# Antibody side chains at the surface of ribosome-binding factor A

The target was bacterial ribosome-binding factor A: MGIRLERLSKTIQEEVSSLIRDKLDPAEWGWISVTAVKLSKDLRDAVVFITVFPEEKEKKVLEKLNSMGGFIRKHLSRRLDTKTVPKLRFEIDTLTKLVEKGKLNLPEV

The starting antibody Fv, numbered sequentially along each chain, was: VH: QVQLQESGPGLVKPSQTLSLTCSFSGFSISDPKNALGWIRQPSGKGLEWLAHIFSSGTTAYNPSLKSRLTISKDTSKNQVSLKITSVTAADTAVYFCARTYLKRKVTDSWGQGTLVTVSS VL: DIQMTQSTSSLSASVGDRVTITCRASQSILGYLNWYQQKPGKAVKLLIYWANRLESGVPSRFSGSGSGTDYTLTISSLQQEDFATYFCQQNDTPVGTFGQGTKLEIK

Modelled complex:
């Protein structure tokens, strides 16, 4: 992954983490961390990996964040110096297993 | 004004259960913005987070100690308790309770600590 | 489990010195890094949260910086009351972890 892709992924991770902090109260939504962002080669899609505590809130949080896709992309468009902002999808991060085995793939669109 | 105070037995014999209580004021554990936790510090050593309890009753435990720890709350008394089973000399430490303000995800208020010694 | 490392356990300095204390996380913690001051007989005091935000009532000579895995606490001009032990802590997870501490002693 080139330096520009790494910087874009890190920026998305930071901005999404900031949005979650501002918009999703931990008392209602749980303790959420953004652990990784994986970009497609063409930069049109991104998978945002999260952890949610307690585990019972994972589904509710994923549904909320995926429903906020347009809002999040609009926020990112103001922060990113690119013509195209990736379409975001949120997934639960099973860190040790999926990352370690290389089973995580971003769609090539 | 947020205040927290720990109380404990001082001395516990090996293999017994250590019980600690935190009494607090200036906030309520029934308010979902607040969580309570326990931290310990062996003499001359670092701090070790043991457990968190949230207003919902959800708990999070240090995974290396999870089988021995129980955190619980008594909302009507403004108290949170910690039990540690099967204690050894390695459990000798100063024990602190602390409030985490969830909006910032920050532990911003600590009690003064209570020393517990495990000795035969 | 996220490990926090303070590589320096003890530091000697004089009043007026600029002091820097470092903390490294085993993985990115997205700036969820707190700094605490501990003195004997006193409650542990929060100094810095979110890596670089000064807690209310903390003197401006304290500052924090860093991102990702590497973080620092700086005291710009050391005062007599600053001799203490300093701990970093990550709060990216609900069971946060602490560094080993750095004791700041009078030279």
């Amino acid at each position: 992954m080139g330096i520009r892709l790494e910087r874009l992924s890190k920026t998305i991770q930071e901005e999404v983490s900031s949005l979650i902090r501002d918009k999703l109260d931990p008392a209602e939504w749980g303790w959420i961390s953004v652990t990784a962002v994986k970009l497609s080669k063409d930069l049109r899609d991104a998978v945002v990996f999260i952890t949610v505590f307690p585990e019972e809130k994972e589904k509710k949080v994923l549904e909320k964040l995926n429903s906020m896709g347009g809002f999040i992309r609009k926020h990112l468009s103001r922060r990113l110096d690119t013509k195209t902002v990736p379409k975001l999808r949120f997934e639960i991060d099973t860190l040790t297993k999926l990352v370690e085995k290389g089973k995580l793939n971003l769609p090539e669109v | 004004q947020v205040q927290l105070q720990e109380s404990g037995p001082g001395l516990v014999k090996p293999s017994q259960t250590l019980s600690l209580t935190c009494s607090f004021s200036g906030f309520s554990i029934s308010d979902p913005k607040n969580a309570l936790g326990w931290i310990r510090q062996p003499s001359g050593k670092g701090l070790e987070w043991l457990a968190h309890i949230f207003s919902s009753g959800t708990t999070a435990y240090n995974p290396s100690l999870k089988s021995r720890l129980t955190i619980s709350k008594d909302t009507s008394k403004n108290q949170v308790s910690l039990k540690i089973t099967s204690v050894t000399a390695a459990d000798t430490a100063v024990y602190f309770c602390a409030r985490t303000y969830l909006k910032r995800k920050v532990t911003d208020s600590w009690g003064q600590g209570t020393l517990v010694t495990v000795s035969s | 489990d996220i490990q926090m490392t303070q590589s320096t356990s003890s530091l000697s300095a004089s009043v007026g010195d600029r002091v820097t204390i470092t903390c490294r996380a085993s993985q990115s913690i997205l700036g969820y890094l707190n700094w605490y001051q501990q003195k004997p007989g006193k409650a542990v005091k929060l100094l810095i949260y979110w890596a670089n935000r000064l807690e209310s009532g903390v003197p401006s000579r304290f500052s924090g910086s860093g991102s990702g895995t590497d973080y620092t606490l700086t005291i710009s001009s050391l005062q007599q009351e600053d001799f203490a032990t300093y701990f970093c802590q990550q709060n990216d997870t609900p069971v946060g972890t602490f560094g080993q501490g750095t004791k700041l002693e009078i030279k």

All structures and changes in binding described here were computed, not measured.

## Light CDR1 beside target Q13 and V34

Trial 1, light L30R, gave a large predicted loss against the starting design, which served as the parent until a variant outranked it. The leucine had rested against target Q13, in a helix, and V34, in a strand. With arginine, the antibody could not be placed reliably on the target, so there were no new contacts to interpret. A long, positively charged side chain may have been hard to accommodate there.

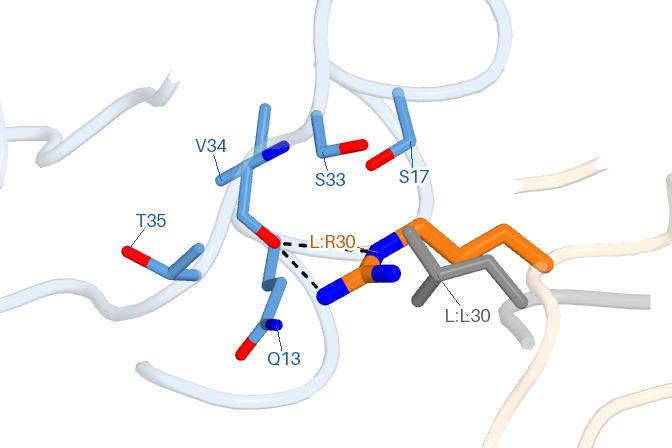
Light L30R, with the old side chain in gray, the new one in orange, and target Q13, S17, S33, V34 and T35 in blue. Only one of the repeated predictions is pictured each time, with dashes for its possible hydrogen bonds; the text follows the consensus of the predictions, so the two can differ.

In trial 2, light L30A left predicted binding about the same, and the parent was retained. Alanine only grazed target Q13, S17 and V34. Since most of the side chain could go at no evident cost, the leucine's packing probably contributed little.

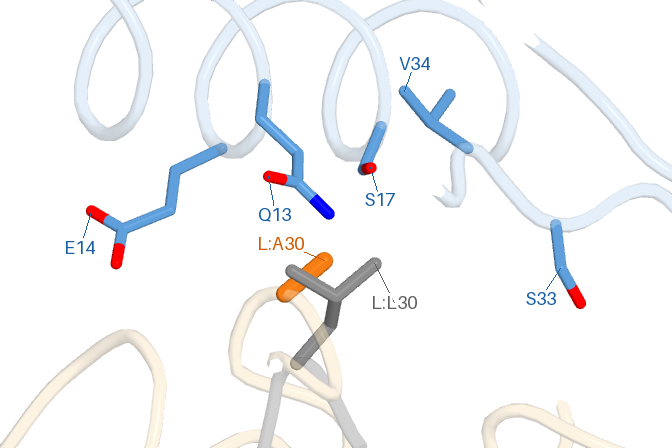
Light L30A beside target Q13, E14, S17, S33 and V34.

## The loops around target W31 and F53

Trial 3 combined heavy P32S + heavy V106P and was predicted to bind worse. Heavy P32 had only brushed target A27, heavy V106 had no consistent contact, and the variant's binding geometry was uncertain. The contacts did not explain the loss. Proline restricts the backbone, so removing one from CDR1 or adding one to CDR3 could have altered a loop's shape.

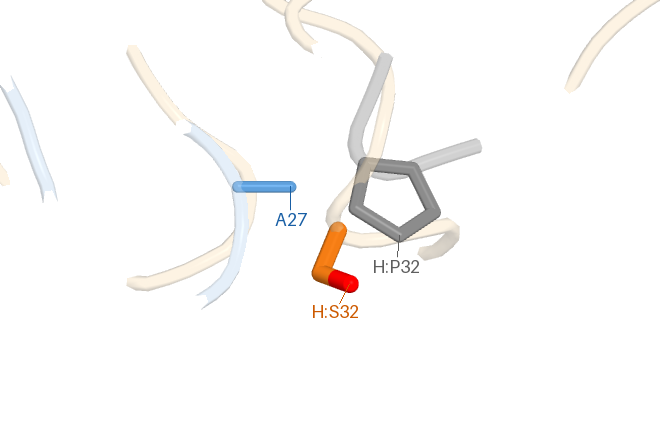
Heavy P32S near target A27.

Heavy K105H, in trial 4, was expected to be a weaker binder. The lysine, in CDR3, had lain against target W31 and hydrogen-bonded to the backbone of target I32. Histidine packed against target P26 and W31 and hydrogen-bonded to W31, but the bond to I32 was gone. The shorter side chain probably could not reach that backbone, and its new contacts apparently did not compensate.

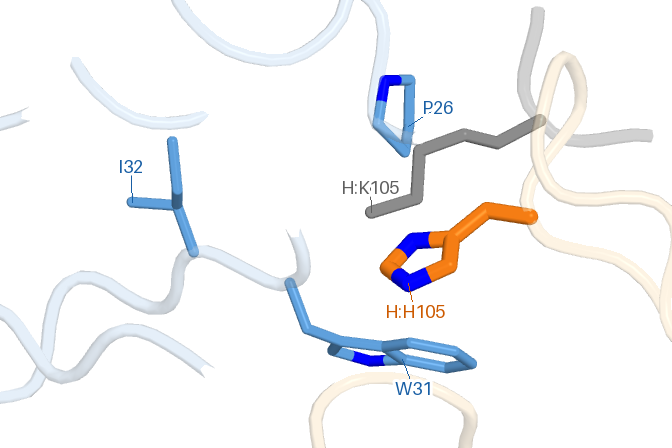
Heavy K105H with target P26, W31 and I32.

Trial 5, heavy A60Y, brought a predicted loss. Alanine and tyrosine both packed against target F53 from this CDR2 position, and light D92 even gained a backbone hydrogen bond to target S33. These contacts left the result unexplained. Although aromatic rings often pair well, offering one to target F53 did not help here.

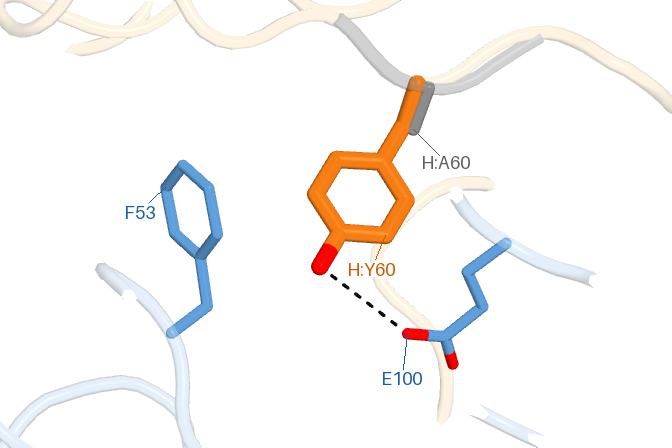
Heavy A60Y near target F53 and E100, with the old binder laid onto the new pose.

In trial 6, heavy L102Y + light D92Y was predicted to bind much worse. Heavy L102 had packed against target W31, while light D92 had made a backbone hydrogen bond to W31 and a hydrogen bond to target S33. No dependable model of the new complex emerged. Either tyrosine might have crowded the area around W31, and replacing the aspartate might have broken the bond to S33, but the effects could not be separated.

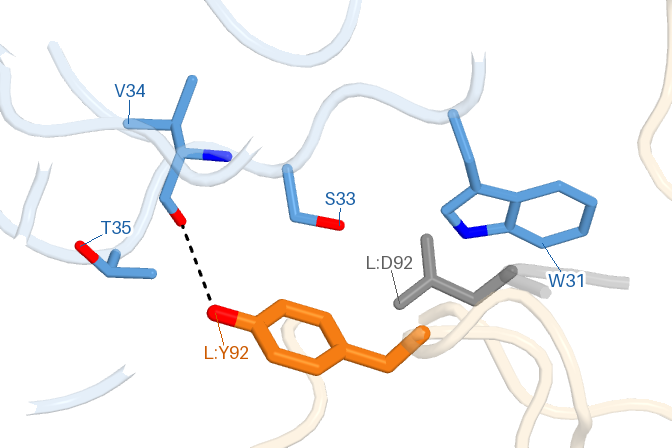
Light D92Y with target W31, S33, V34 and T35.

Trial 7 paired heavy A60E + light P94K, for a large predicted loss. In the parent, both residues lay against target F53, and light P94 also met target W31. The variant's contacts were uncertain. Each substitution put a charge where a compact, nonpolar residue had faced aromatic rings, so the cost of taking a charged group out of water was a plausible cause.

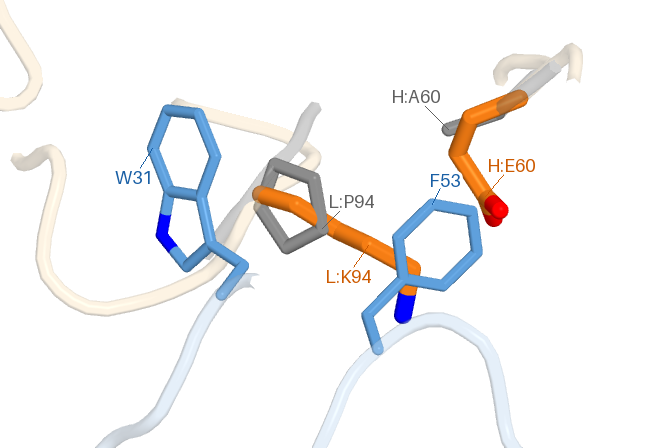
Light P94K and heavy A60E near target W31 and F53, with the variant laid onto the parent's pose.

With heavy P32F + heavy K105Y, trial 8 was expected to yield a much weaker binder. Heavy P32 had been at the fringe, by target A27, whereas heavy K105 had engaged target W31 and the I32 backbone. The variant had no well-defined position on the target. Tyrosine, like histidine before it, may have been unable to reproduce the lysine's hydrogen bond, though the phenylalanine could also have contributed.

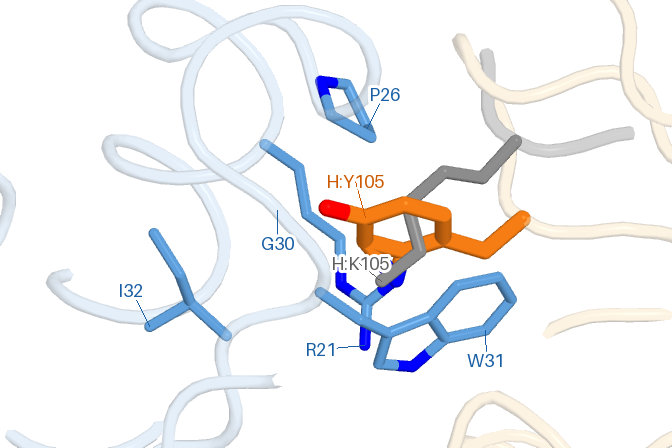
Heavy K105Y among target R21, P26, G30, W31 and I32.

## Light CDR3 at the edge of target W31

Trial 9, light T93L, was predicted to bind worse. The threonine had made only glancing contact with target W31, and where the leucine sat could not be established. However, light T93 lay between D92 and P94 of the same loop, both of which engaged target W31. Its small, branched, polar side chain may have helped hold those neighbours in place.

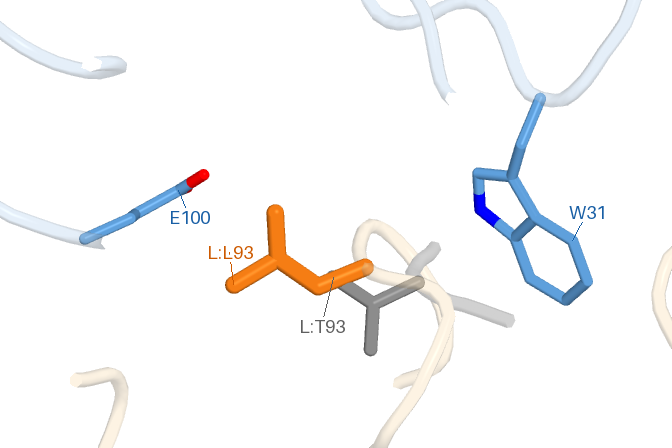
Light T93L with target W31 and E100.

Heavy T100S + light T93Y produced a predicted loss in trial 10. Both threonines had only skimmed target W31, and the new complex was too uncertain to read. The result was consistent with light position 93 tolerating larger side chains poorly, although the methyl group removed at heavy position 100 might also have mattered.

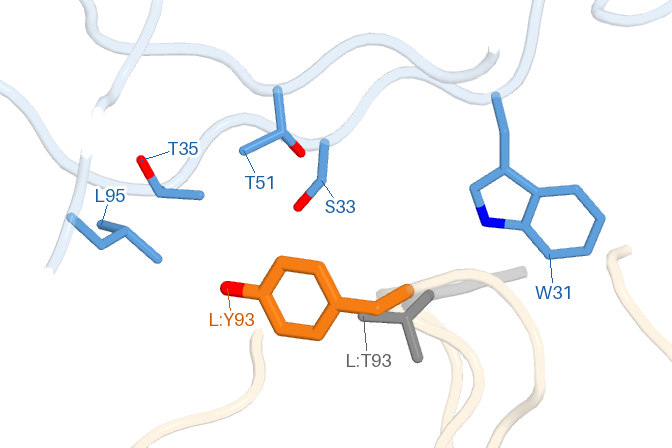
Light T93Y near target W31, S33, T35, T51 and L95, with the variant laid onto the parent's pose.

In trial 11, light T93P was predicted to bind much worse. The threonine's marginal contact with target W31 seemed too slight to account for this, and the variant gave no trustworthy structure. Proline removes a backbone NH and limits the angles a chain can adopt. That could have been especially disruptive next to light N91 and D92, which both made backbone hydrogen bonds to target W31.

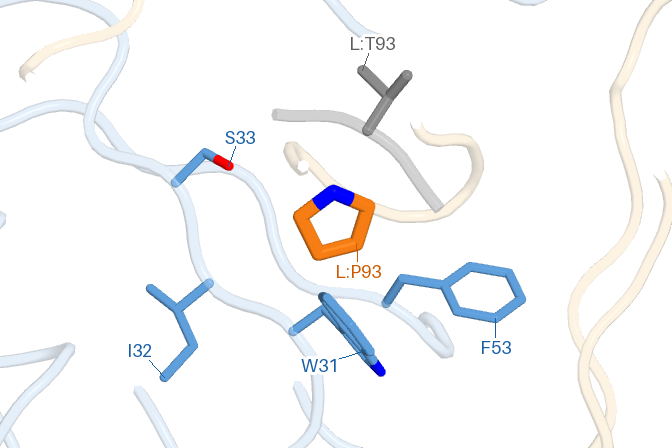
Light T93P beside target W31, I32, S33 and F53.

## Light CDR1 and the CDR3 loops, from helix to strand

Trial 12, heavy L102G + light Y32F, gave a large predicted loss. Heavy L102 had leaned on target W31, and light Y32 had lightly touched target S17 and R21 on the helix. The variant could not be positioned with confidence. Glycine removed a nonpolar side chain and probably loosened heavy CDR3, while phenylalanine removed a hydroxyl near polar target residues. Either change could have been responsible.

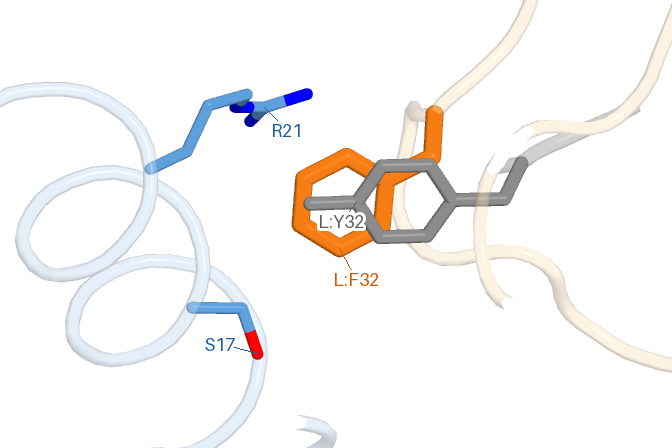
Light Y32F facing target S17 and R21.

Trial 13, light N91S, gave a large predicted gain and became the new parent. Asparagine and serine made the same backbone hydrogen bond to target W31, so that contact did not explain the improvement. The smaller serine may have fitted more comfortably within light CDR3 and let the loop settle against the target. Whatever the mechanism, the gain belonged to this substitution, since it was made alone.

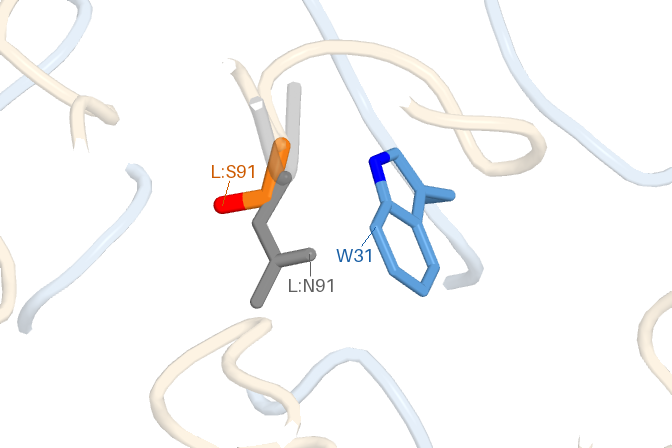
Light N91S next to target W31.

In trial 14, heavy K105R + light L30N was predicted to bind better than the parent carrying light N91S, and both substitutions were carried forward. Arginine preserved the lysine's packing against target W31 and its hydrogen bond to the I32 backbone, and it also reached target P26. Histidine had touched P26 too, but had given up I32. This suggested that the position suited a long, flexible hydrogen-bond donor.

In the parent, light L30 had packed against target Q13, E14, S17 and V34. Asparagine stayed against S17 and formed hydrogen bonds to target Q13, S17, S33 and the backbone of V34. Its amide can both donate and accept hydrogen bonds, and at roughly leucine's size it appeared to suit this largely polar spot, where alanine offered little and arginine was probably too long. Elsewhere, light S28 gained a hydrogen bond to target Q13, and heavy T58 lost its packing against target P54. Neither substitution was tested alone, so the predicted gain belonged to the pair.

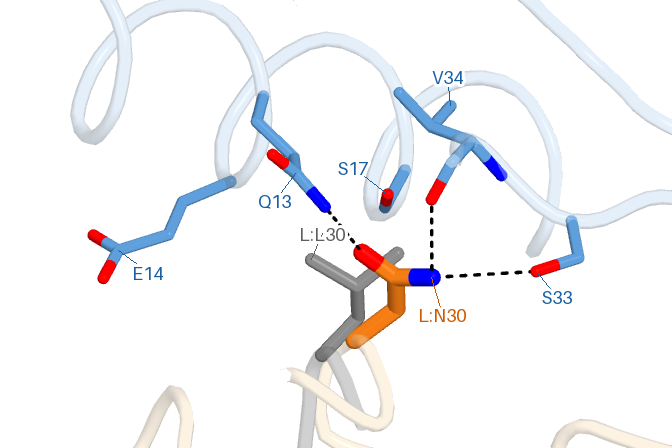
Light L30N among target Q13, E14, S17, S33 and V34.

Trial 15, heavy L102I + light S28G, left predicted binding essentially unchanged, and neither substitution was kept. Isoleucine lay against target P26 and A27, whereas leucine had met target W31. Glycine gave up the serine's hydrogen bond to target Q13, while light N30 gained a backbone hydrogen bond to target R21. The changes may have offset one another, or each may have mattered little.

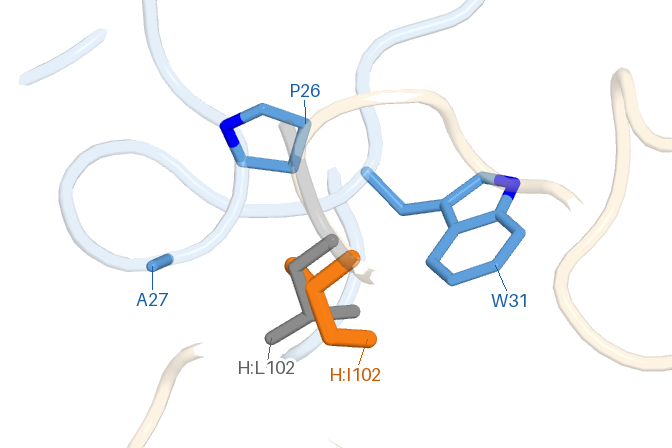
Heavy L102I with target P26, A27 and W31.

## The interface as a whole

The best design came from trial 14. It carried heavy K105R + light L30N + light N91S, had a confidently modelled interface, and was predicted to bind much better than the starting antibody.

Its sequence was: VH: QVQLQESGPGLVKPSQTLSLTCSFSGFSISDPKNALGWIRQPSGKGLEWLAHIFSSGTTAYNPSLKSRLTISKDTSKNQVSLKITSVTAADTAVYFCARTYLKRRVTDSWGQGTLVTVSS VL: DIQMTQSTSSLSASVGDRVTITCRASQSINGYLNWYQQKPGKAVKLLIYWANRLESGVPSRFSGSGSGTDYTLTISSLQQEDFATYFCQQSDTPVGTFGQGTKLEIK

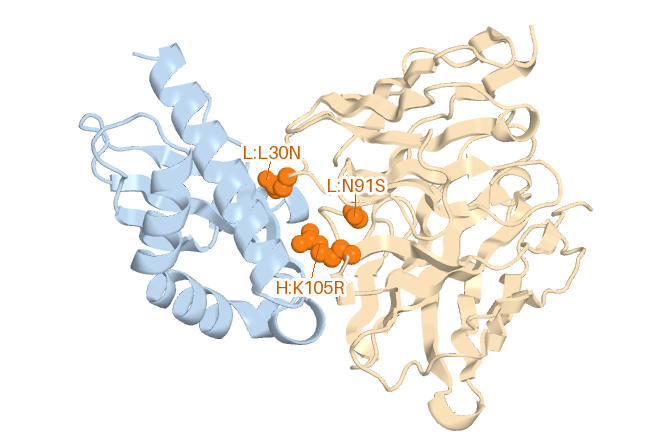
The whole final complex, with the target in pale blue, the binder in pale orange, and the side chains that differ from the start as orange spheres.

The predictions favored a binder that surrounded target W31 and F53 with well-fitted nonpolar surfaces. Heavy F54 and light P94 met both aromatic residues, heavy L102 met W31, and heavy T58 and A60 met F53. Light CDR3 added backbone hydrogen bonds to target W31, and it fared best with a small serine at 91, aspartate at 92 bonding to target S33, and threonine at 93.

At heavy position 105, the predictions favored a long, positively charged donor, arginine or lysine, that reached the backbone of target I32. At light position 30, hydrophobic bulk appeared dispensable, and the best design used a neutral amide to link the target's helix and strand, with light S28 also bonding to target Q13. Light Y32 and W50 provided aromatic surfaces for target R21.

The predictions argued against arginine at light 30, tyrosine at heavy 60, histidine at heavy 105, and leucine or especially proline at light 93. On the less certain evidence of paired substitutions, they also disfavored new charges beside target F53, additional tyrosines around target W31, glycine at heavy 102, and adding or removing prolines in the heavy-chain loops.